# Minibinder edits against a bacterial L,D-TPase catalytic domain-containing protein

The target is a bacterial L,D-TPase catalytic domain-containing protein.

Target sequence: MSDIEVYSDGIVIFDGKKYKAAIGRSGVTNNKAEGDGGSPAGCFPIRKIFFRKDKISVPETSFVIEAIGDDMGWSDDPEREEYNTLIKLPYEGSHEKLWREDDLYDLIVVLGYNDDPPISGKGSAIFMHVARPVYTPTEGCVALSLENLKEILEKAGRDTRVCIRE

Starting binder: SIIPILERMLAEARATAERLRNILAGFRKEYSGIDKGEFKRKAPAAFRQFEAERMKAMATLYFVNTLKQMIQQAKEALQ

Backbone model:
Amino acid sequence: MSDIEVYSDGIVIFDGKKYKAAIGRSGVTNNKAEGDGGSPAGCFPIRKIFFRKDKISVPETSFVIEAIGDDMGWSDDPEREEYNTLIKLPYEGSHEKLWREDDLYDLIVVLGYNDDPPISGKGSAIFMHVARPVYTPTEGCVALSLENLKEILEKAGRDTRVCIRE
Amino acid sequence: SIIPILERMLAEARATAERLRNILAGFRKEYSGIDKGEFKRKAPAAFRQFEAERMKAMATLYFVNTLKQMIQQAKEALQ
Repeated sequence: MSDIEVYSDGIVIFDGKKYKAAIGRSGVTNNKAEGDGGSPAGCFPIRKIFFRKDKISVPETSFVIEAIGDDMGWSDDPEREEYNTLIKLPYEGSHEKLWREDDLYDLIVVLGYNDDPPISGKGSAIFMHVARPVYTPTEGCVALSLENLKEILEKAGRDTRVCIRE
Repeated sequence: SIIPILERMLAEARATAERLRNILAGFRKEYSGIDKGEFKRKAPAAFRQFEAERMKAMATLYFVNTLKQMIQQAKEALQ
């Protein structure tokens, strides 16, 4: 099974097919830091899938999948022990809310970047998620259309990785 | 078993992280209302100390998380 190959020009290649993506506004980096807007270079496992059960049907996938609750957040606070982990709201540290009002987190693929264990400040919350209609650059995530994300997850096996290339 | 040793180290590392967090809060309270660039220009020695303590805090948190991982791995090895 091939890996999901993400390139700095916003092209994703998987299973012989090309997909459009948005990447970090600073491009691909080998020296990611929190807030730098870069997508981290490397190959990362897929850890878990989250989805908006109220907005989309459960995707077909080999990965562990969980519906997003309105009490779910992700810590990006490098001064907290929970840095780069799922946290329960309310949370006093800096964080993202996973229950968004837009469509960006209708489907989230958690990538194993800087999580084994996290090094504080080296970057957090690196996901694949839904792109804005005009594919606005991200802060480091890889964004694809909902339809393309679903197709990729259906084909990806438990050992499929996401490799972000310069 | 190494688990009680690791758990004591974890408790000490967490206490250190807590002390460092309180130090950083003190700096933020004293220099509230100014941005980082202004802080550095107006109080360069204090800024250097703040950055040093912040680096220690972040390194301590990495150590905390490493210890948690080692404890989990040791417990799994006993299964």

All structures and effects described here came from computation, not from experiment.

## Around target E79 and E81

The first candidate combined R28→S in binder helix 1 with K68→Q in helix 3. R28 had formed a salt bridge with target E79, and K68 one with target E81. The pair ranked far worse than the starting design, the initial baseline, and could not be placed reliably on the target. Removing positive charge opposite both glutamates was the likely cause.

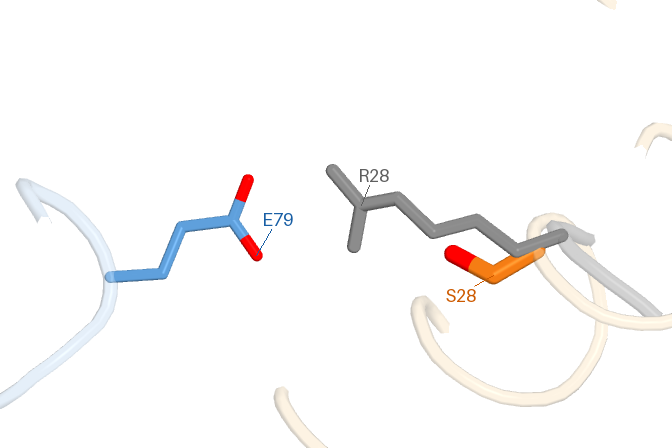
R28→S overlaid on the baseline pose near E79, with the old side chain gray, the new one orange and target residues blue. These views use one predicted model apiece and draw its polar contacts as dashes; the text follows the consensus of the predictions, so the two can differ.

Next came L24→E and R28→E in helix 1, where L24 had only grazed target E79 and R28 had paired with it. Computed binding went down sharply, leaving no dependable pose. The new carboxylates would probably repel E79.

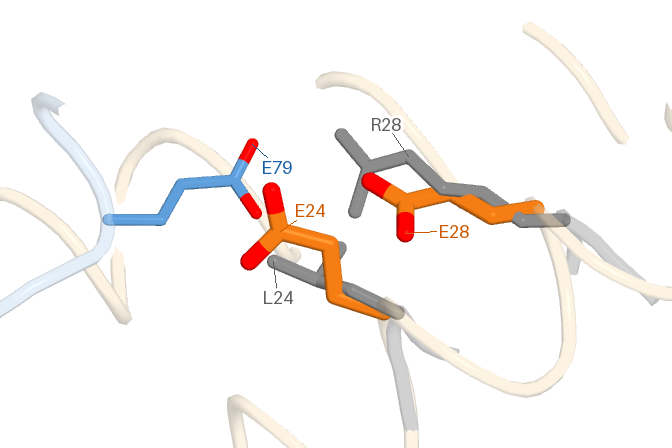
L24→E and R28→E overlaid on the baseline pose near target E79.

R28→N was then tried with L61→S, replacing the partner of target E79 and a helix 3 leucine that lay against target E79, R80 and E81. The calculation strongly disfavored this candidate and left its placement uncertain. Asparagine lacks arginine's charge and serine covers far less surface than leucine, so either edit could have been responsible.

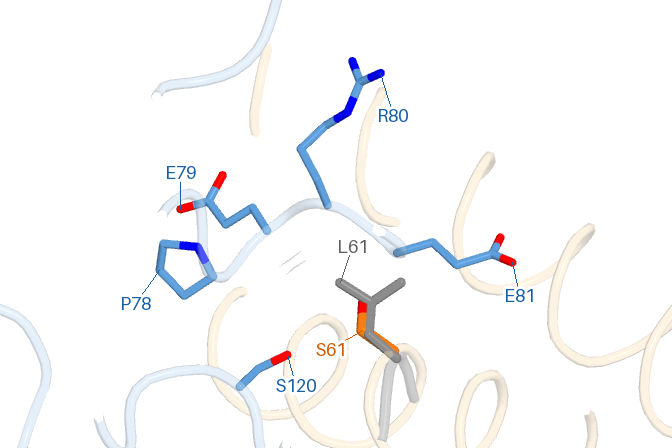
L61→S overlaid on the baseline pose, with target P78 to E81 and S120.

## Helix 3 against the target's P78 and S120 loops

M58→K and K68→R changed a methionine resting on target P78 and S120 and the lysine paired with target E81. The candidate was predicted to bind worse. R68 kept the salt bridge, but K58 touched only S120, and binder R54 lost its salt bridge to E79. Lysine may have been a poor cover for the nonpolar proline ring, though it was not tested alone.

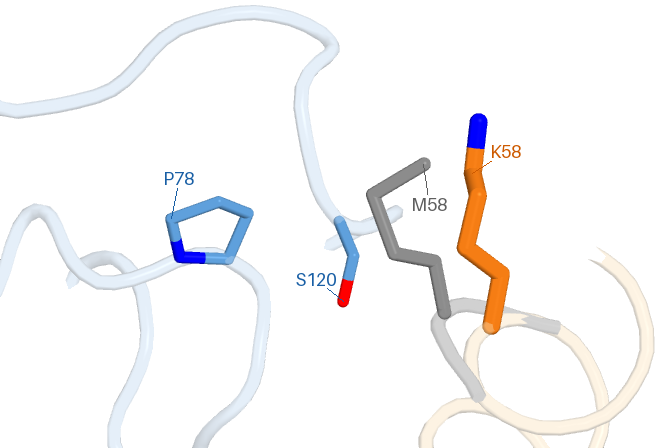
M58→K beside target P78 and S120.

Another candidate paired E30→K, at a helix 1 position with no steady target contact, with M58→Y over target P78 and S120. It ranked better and became the baseline. Y58 kept both contacts, while K30 stayed off the target. Binder R21 and L24 now leaned on E79, and R54 lost its bridge to it. An aromatic ring often sits well against proline, which could explain the gain, but a contribution from K30 could not be excluded.

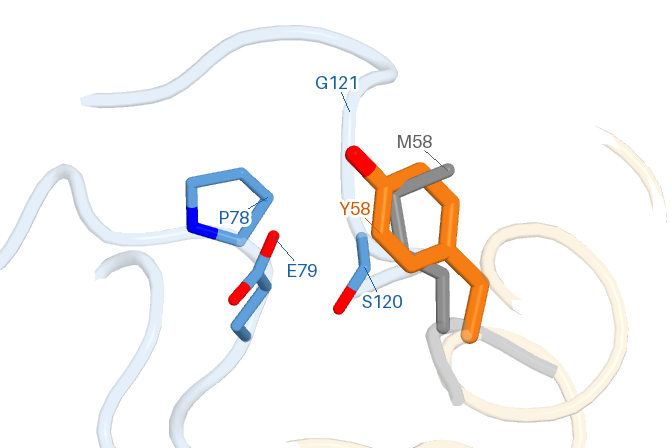
M58→Y among target P78, E79, S120 and G121.

N65→R replaced a helix 3 asparagine that hydrogen-bonded to the backbone of target E81 and touched P117. This edit was predicted to improve binding and was carried forward. R65 hydrogen-bonded to the backbones of target R80, E81 and P118, as well as to S120, and lay along P117 and P118. Its long reach and multiple hydrogen-bond donors probably let it tie the two loops together.

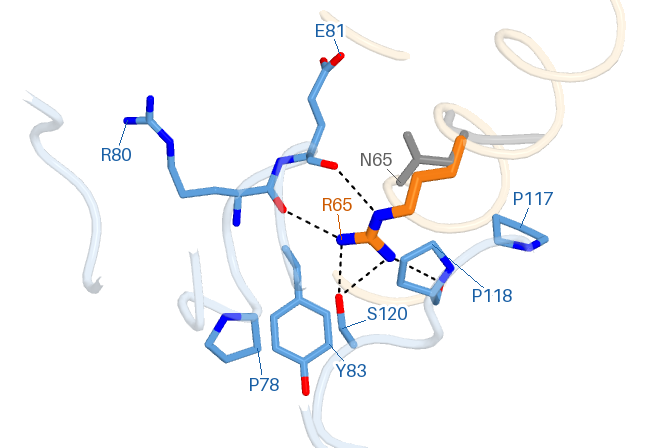
N65→R with target R80, E81, P117, P118, S120 and their neighbors.

## The face toward target E79–E81 and the periphery

R28→Q and L61→F altered the salt bridge to target E79 and the leucine against E79 through E81. The result ranked far worse, with no trustworthy arrangement of the complex. Glutamine cannot supply the charge, and phenylalanine may have been too bulky for the leucine's place.

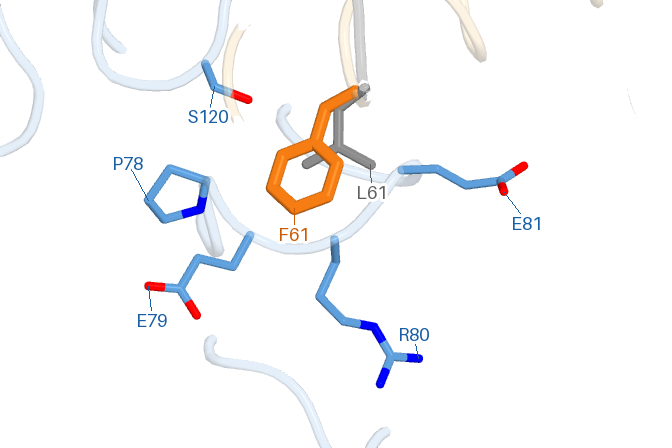
L61→F overlaid on the baseline pose, with target P78 to E81 and S120.

F39→M in helix 2 came with R54→K in helix 3, and neither old residue was in steady contact with the target. Computed binding was essentially unchanged, so the baseline stayed. The new side chains also remained off the target, consistent with the lack of effect.

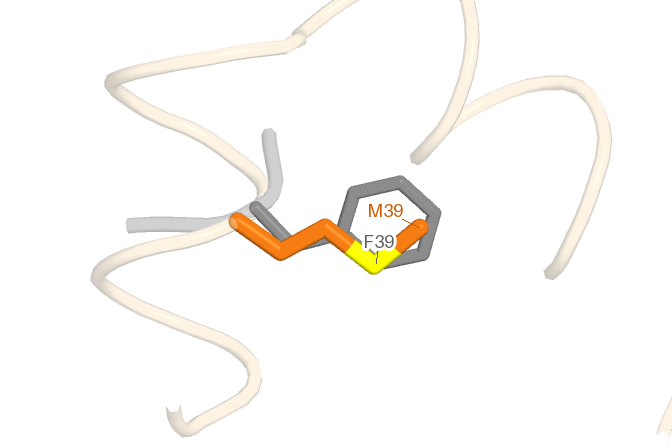
F39→M, with no target residue close enough to draw.

R14→Q, at a helix 1 arginine paired with target E81, was combined with L61→F at the leucine against E79 through E81. The edits were predicted to impair binding severely, and the pose became uncertain. Both candidates with F61 had also given up a salt bridge, so crowding by the ring could not be separated from lost charge.

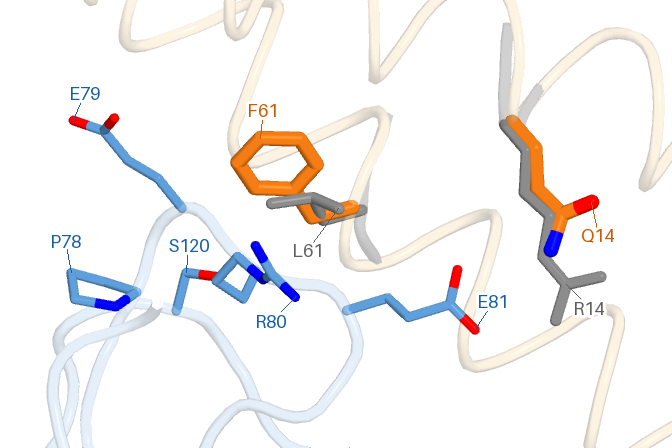
L61→F and R14→Q overlaid on the baseline pose, with target P78 to E81 and S120.

## Contacts across both target loops

R28→N and R65→V replaced the partner of target E79 and the arginine hydrogen-bonded to both loops. This candidate was heavily disfavored by the calculation, which found no convincing placement. Valine's side chain cannot hydrogen-bond and asparagine is uncharged, so both positions probably suffered.

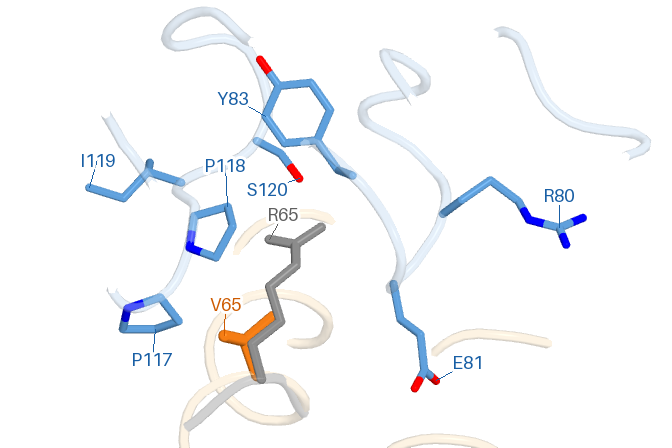
R65→V overlaid on the baseline pose, with target R80, E81, Y83 and P117 to S120.

L24→F and Y58→E changed the leucine touching target E79 and the tyrosine over P78 and S120. Computed binding fell steeply, and no reliable complex emerged. Glutamate would put negative charge against a proline and near E79, a plausible penalty, although the larger F24 might also have interfered.

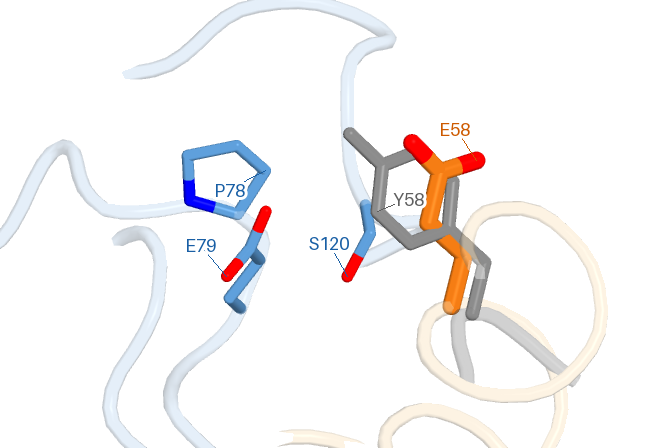
Y58→E overlaid on the baseline pose, with target P78, E79 and S120.

R54→K was then tested alone, at a position still without a steady target contact. It ranked about level with the baseline and was not kept. K54 made no steady contact either, suggesting that either basic residue would serve here.

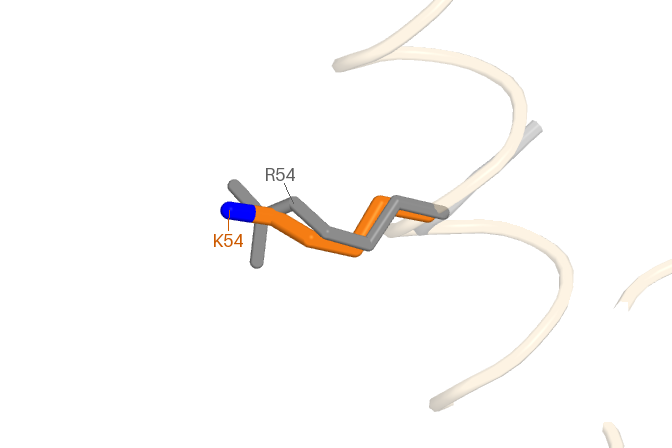
R54→K, with no target residue within drawing range.

R65→S replaced the arginine that hydrogen-bonded to target R80, E81, P118 and S120. The candidate was predicted to bind far worse. S65 kept only a contact with P117, and the hydrogen bonds were gone. Serine was presumably too short to span the loops, and as a lone edit it showed how much this position mattered in the model.

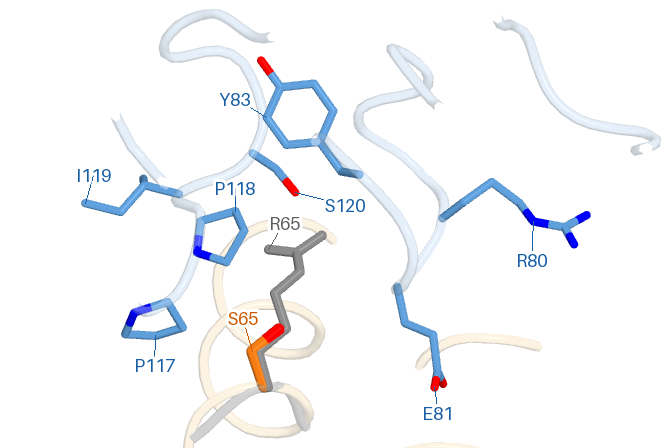
R65→S with target R80, E81, Y83 and P117 to S120.

Y58→V and R65→K changed the cover on target P78 and S120 and the arginine linking the loops. Together they ranked far worse, without a well-defined pose. Lysine keeps the charge but lacks arginine's broad, flat array of donors, while valine has less reach than tyrosine. Either shortfall might explain the result.

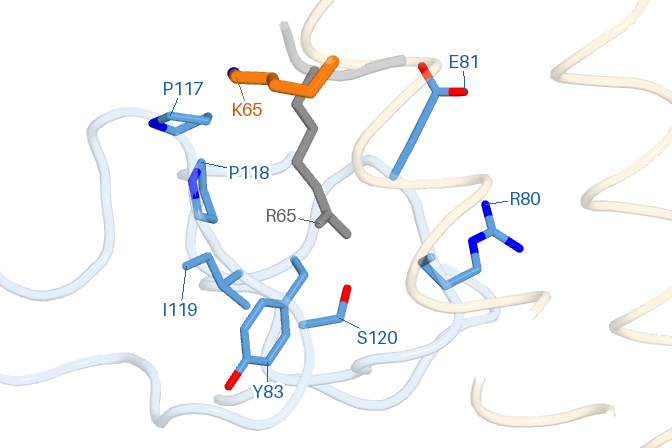
R65→K with target R80, E81, Y83 and P117 to S120.

## The side chains facing target P78, E79 and P117

R28→Y, on its own, replaced the arginine paired with target E79. The calculation strongly disfavored it and could not settle on a pose. A large, neutral side chain apparently could not stand in for the salt bridge, which fit the poor ranking of every other replacement of R28.

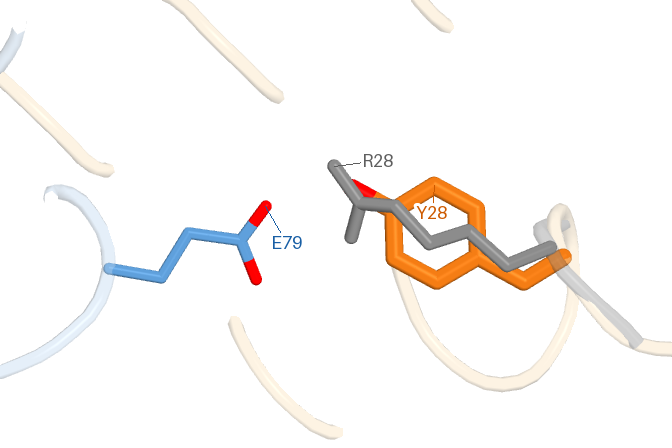
R28→Y overlaid on the baseline pose near target E79.

Y62→Q, at a helix 3 tyrosine lying against target P117 and I119, was paired with R65→S at the arginine spanning the loops. Computed binding dropped a long way, and the binder's placement was unclear. Glutamine would cover those nonpolar residues less well, but R65→S had been very costly alone, so the tyrosine's share remained unknown.

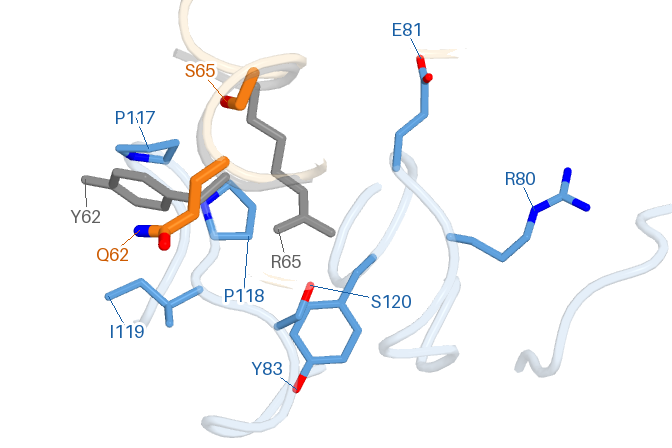
R65→S and Y62→Q with target R80, E81, Y83 and P117 to S120.

Y58→S was a single edit at the tyrosine resting on target P78 and S120. It ranked worse. S58 no longer reached P78 and only brushed S120, and binder L24 lost its contact with E79. This suggested that the position needed a side chain large enough to cover the proline.

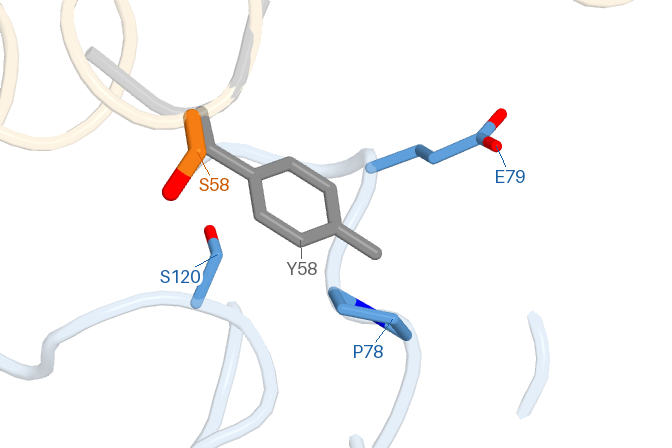
Y58→S beside target P78, E79 and S120.

A57→L and K75→E changed two helix 3 residues that had no steady target contact. The pair was predicted to improve binding and was kept. L57 now rested against target E79, L24 lost its contact there, and E75 stayed off the target. The leucine may have helped by covering the nonpolar stem of the glutamate, though neither edit was tested alone.

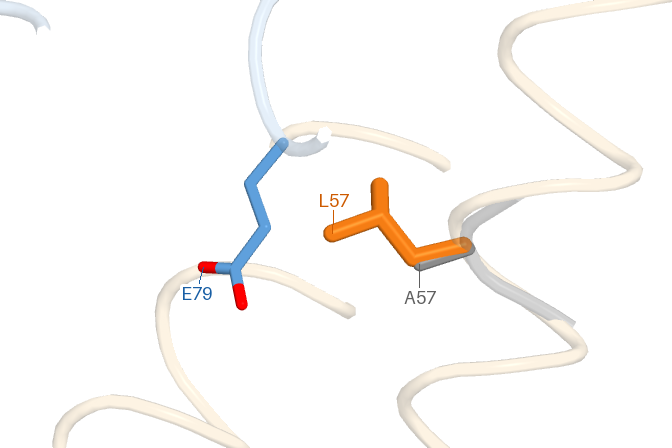
A57→L beside target E79.

## The complete interface

That last candidate was the best overall. It carried E30→K, A57→L, M58→Y, N65→R and K75→E, ranked far better than the starting design, and had a confidently predicted interface.

Final binder: SIIPILERMLAEARATAERLRNILAGFRKKYSGIDKGEFKRKAPAAFRQFEAERMKLYATLYFVRTLKQMIQQAEEALQ

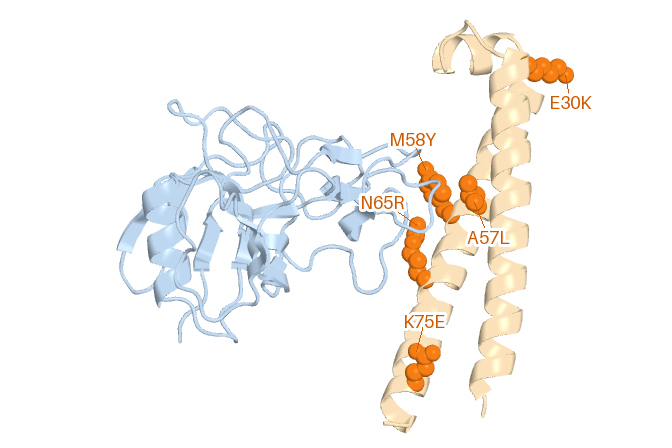
The whole final complex, with the target pale blue, the binder pale orange and side chains that differ from the start as orange spheres.

The predictions favored positive charge opposite the target's glutamates: binder R28 for E79, and R14 and K68 for E81. The evidence was firmest for R28, since R14 and K68 were only changed alongside other residues. They also favored arginine at binder position 65, where it hydrogen-bonded to both target loops and did better than asparagine or serine.

Around these polar contacts, the favored design covered the loops with sizable nonpolar or aromatic side chains: Y58 on target P78 and S120, L57 on E79, L61 along E79 through E81, V64 on E81, and Y62 on P117 and I119. Binder Q69 added a hydrogen bond to target D116. Binder R21 touched target R80 despite their like charges, and was never varied.

The calculations argued against neutralizing R28, shortening R65 or shrinking Y58. With less certainty, because the edits came in pairs, they also disfavored acidic residues near target E79, charged residues over P78, and serine or phenylalanine in place of L61.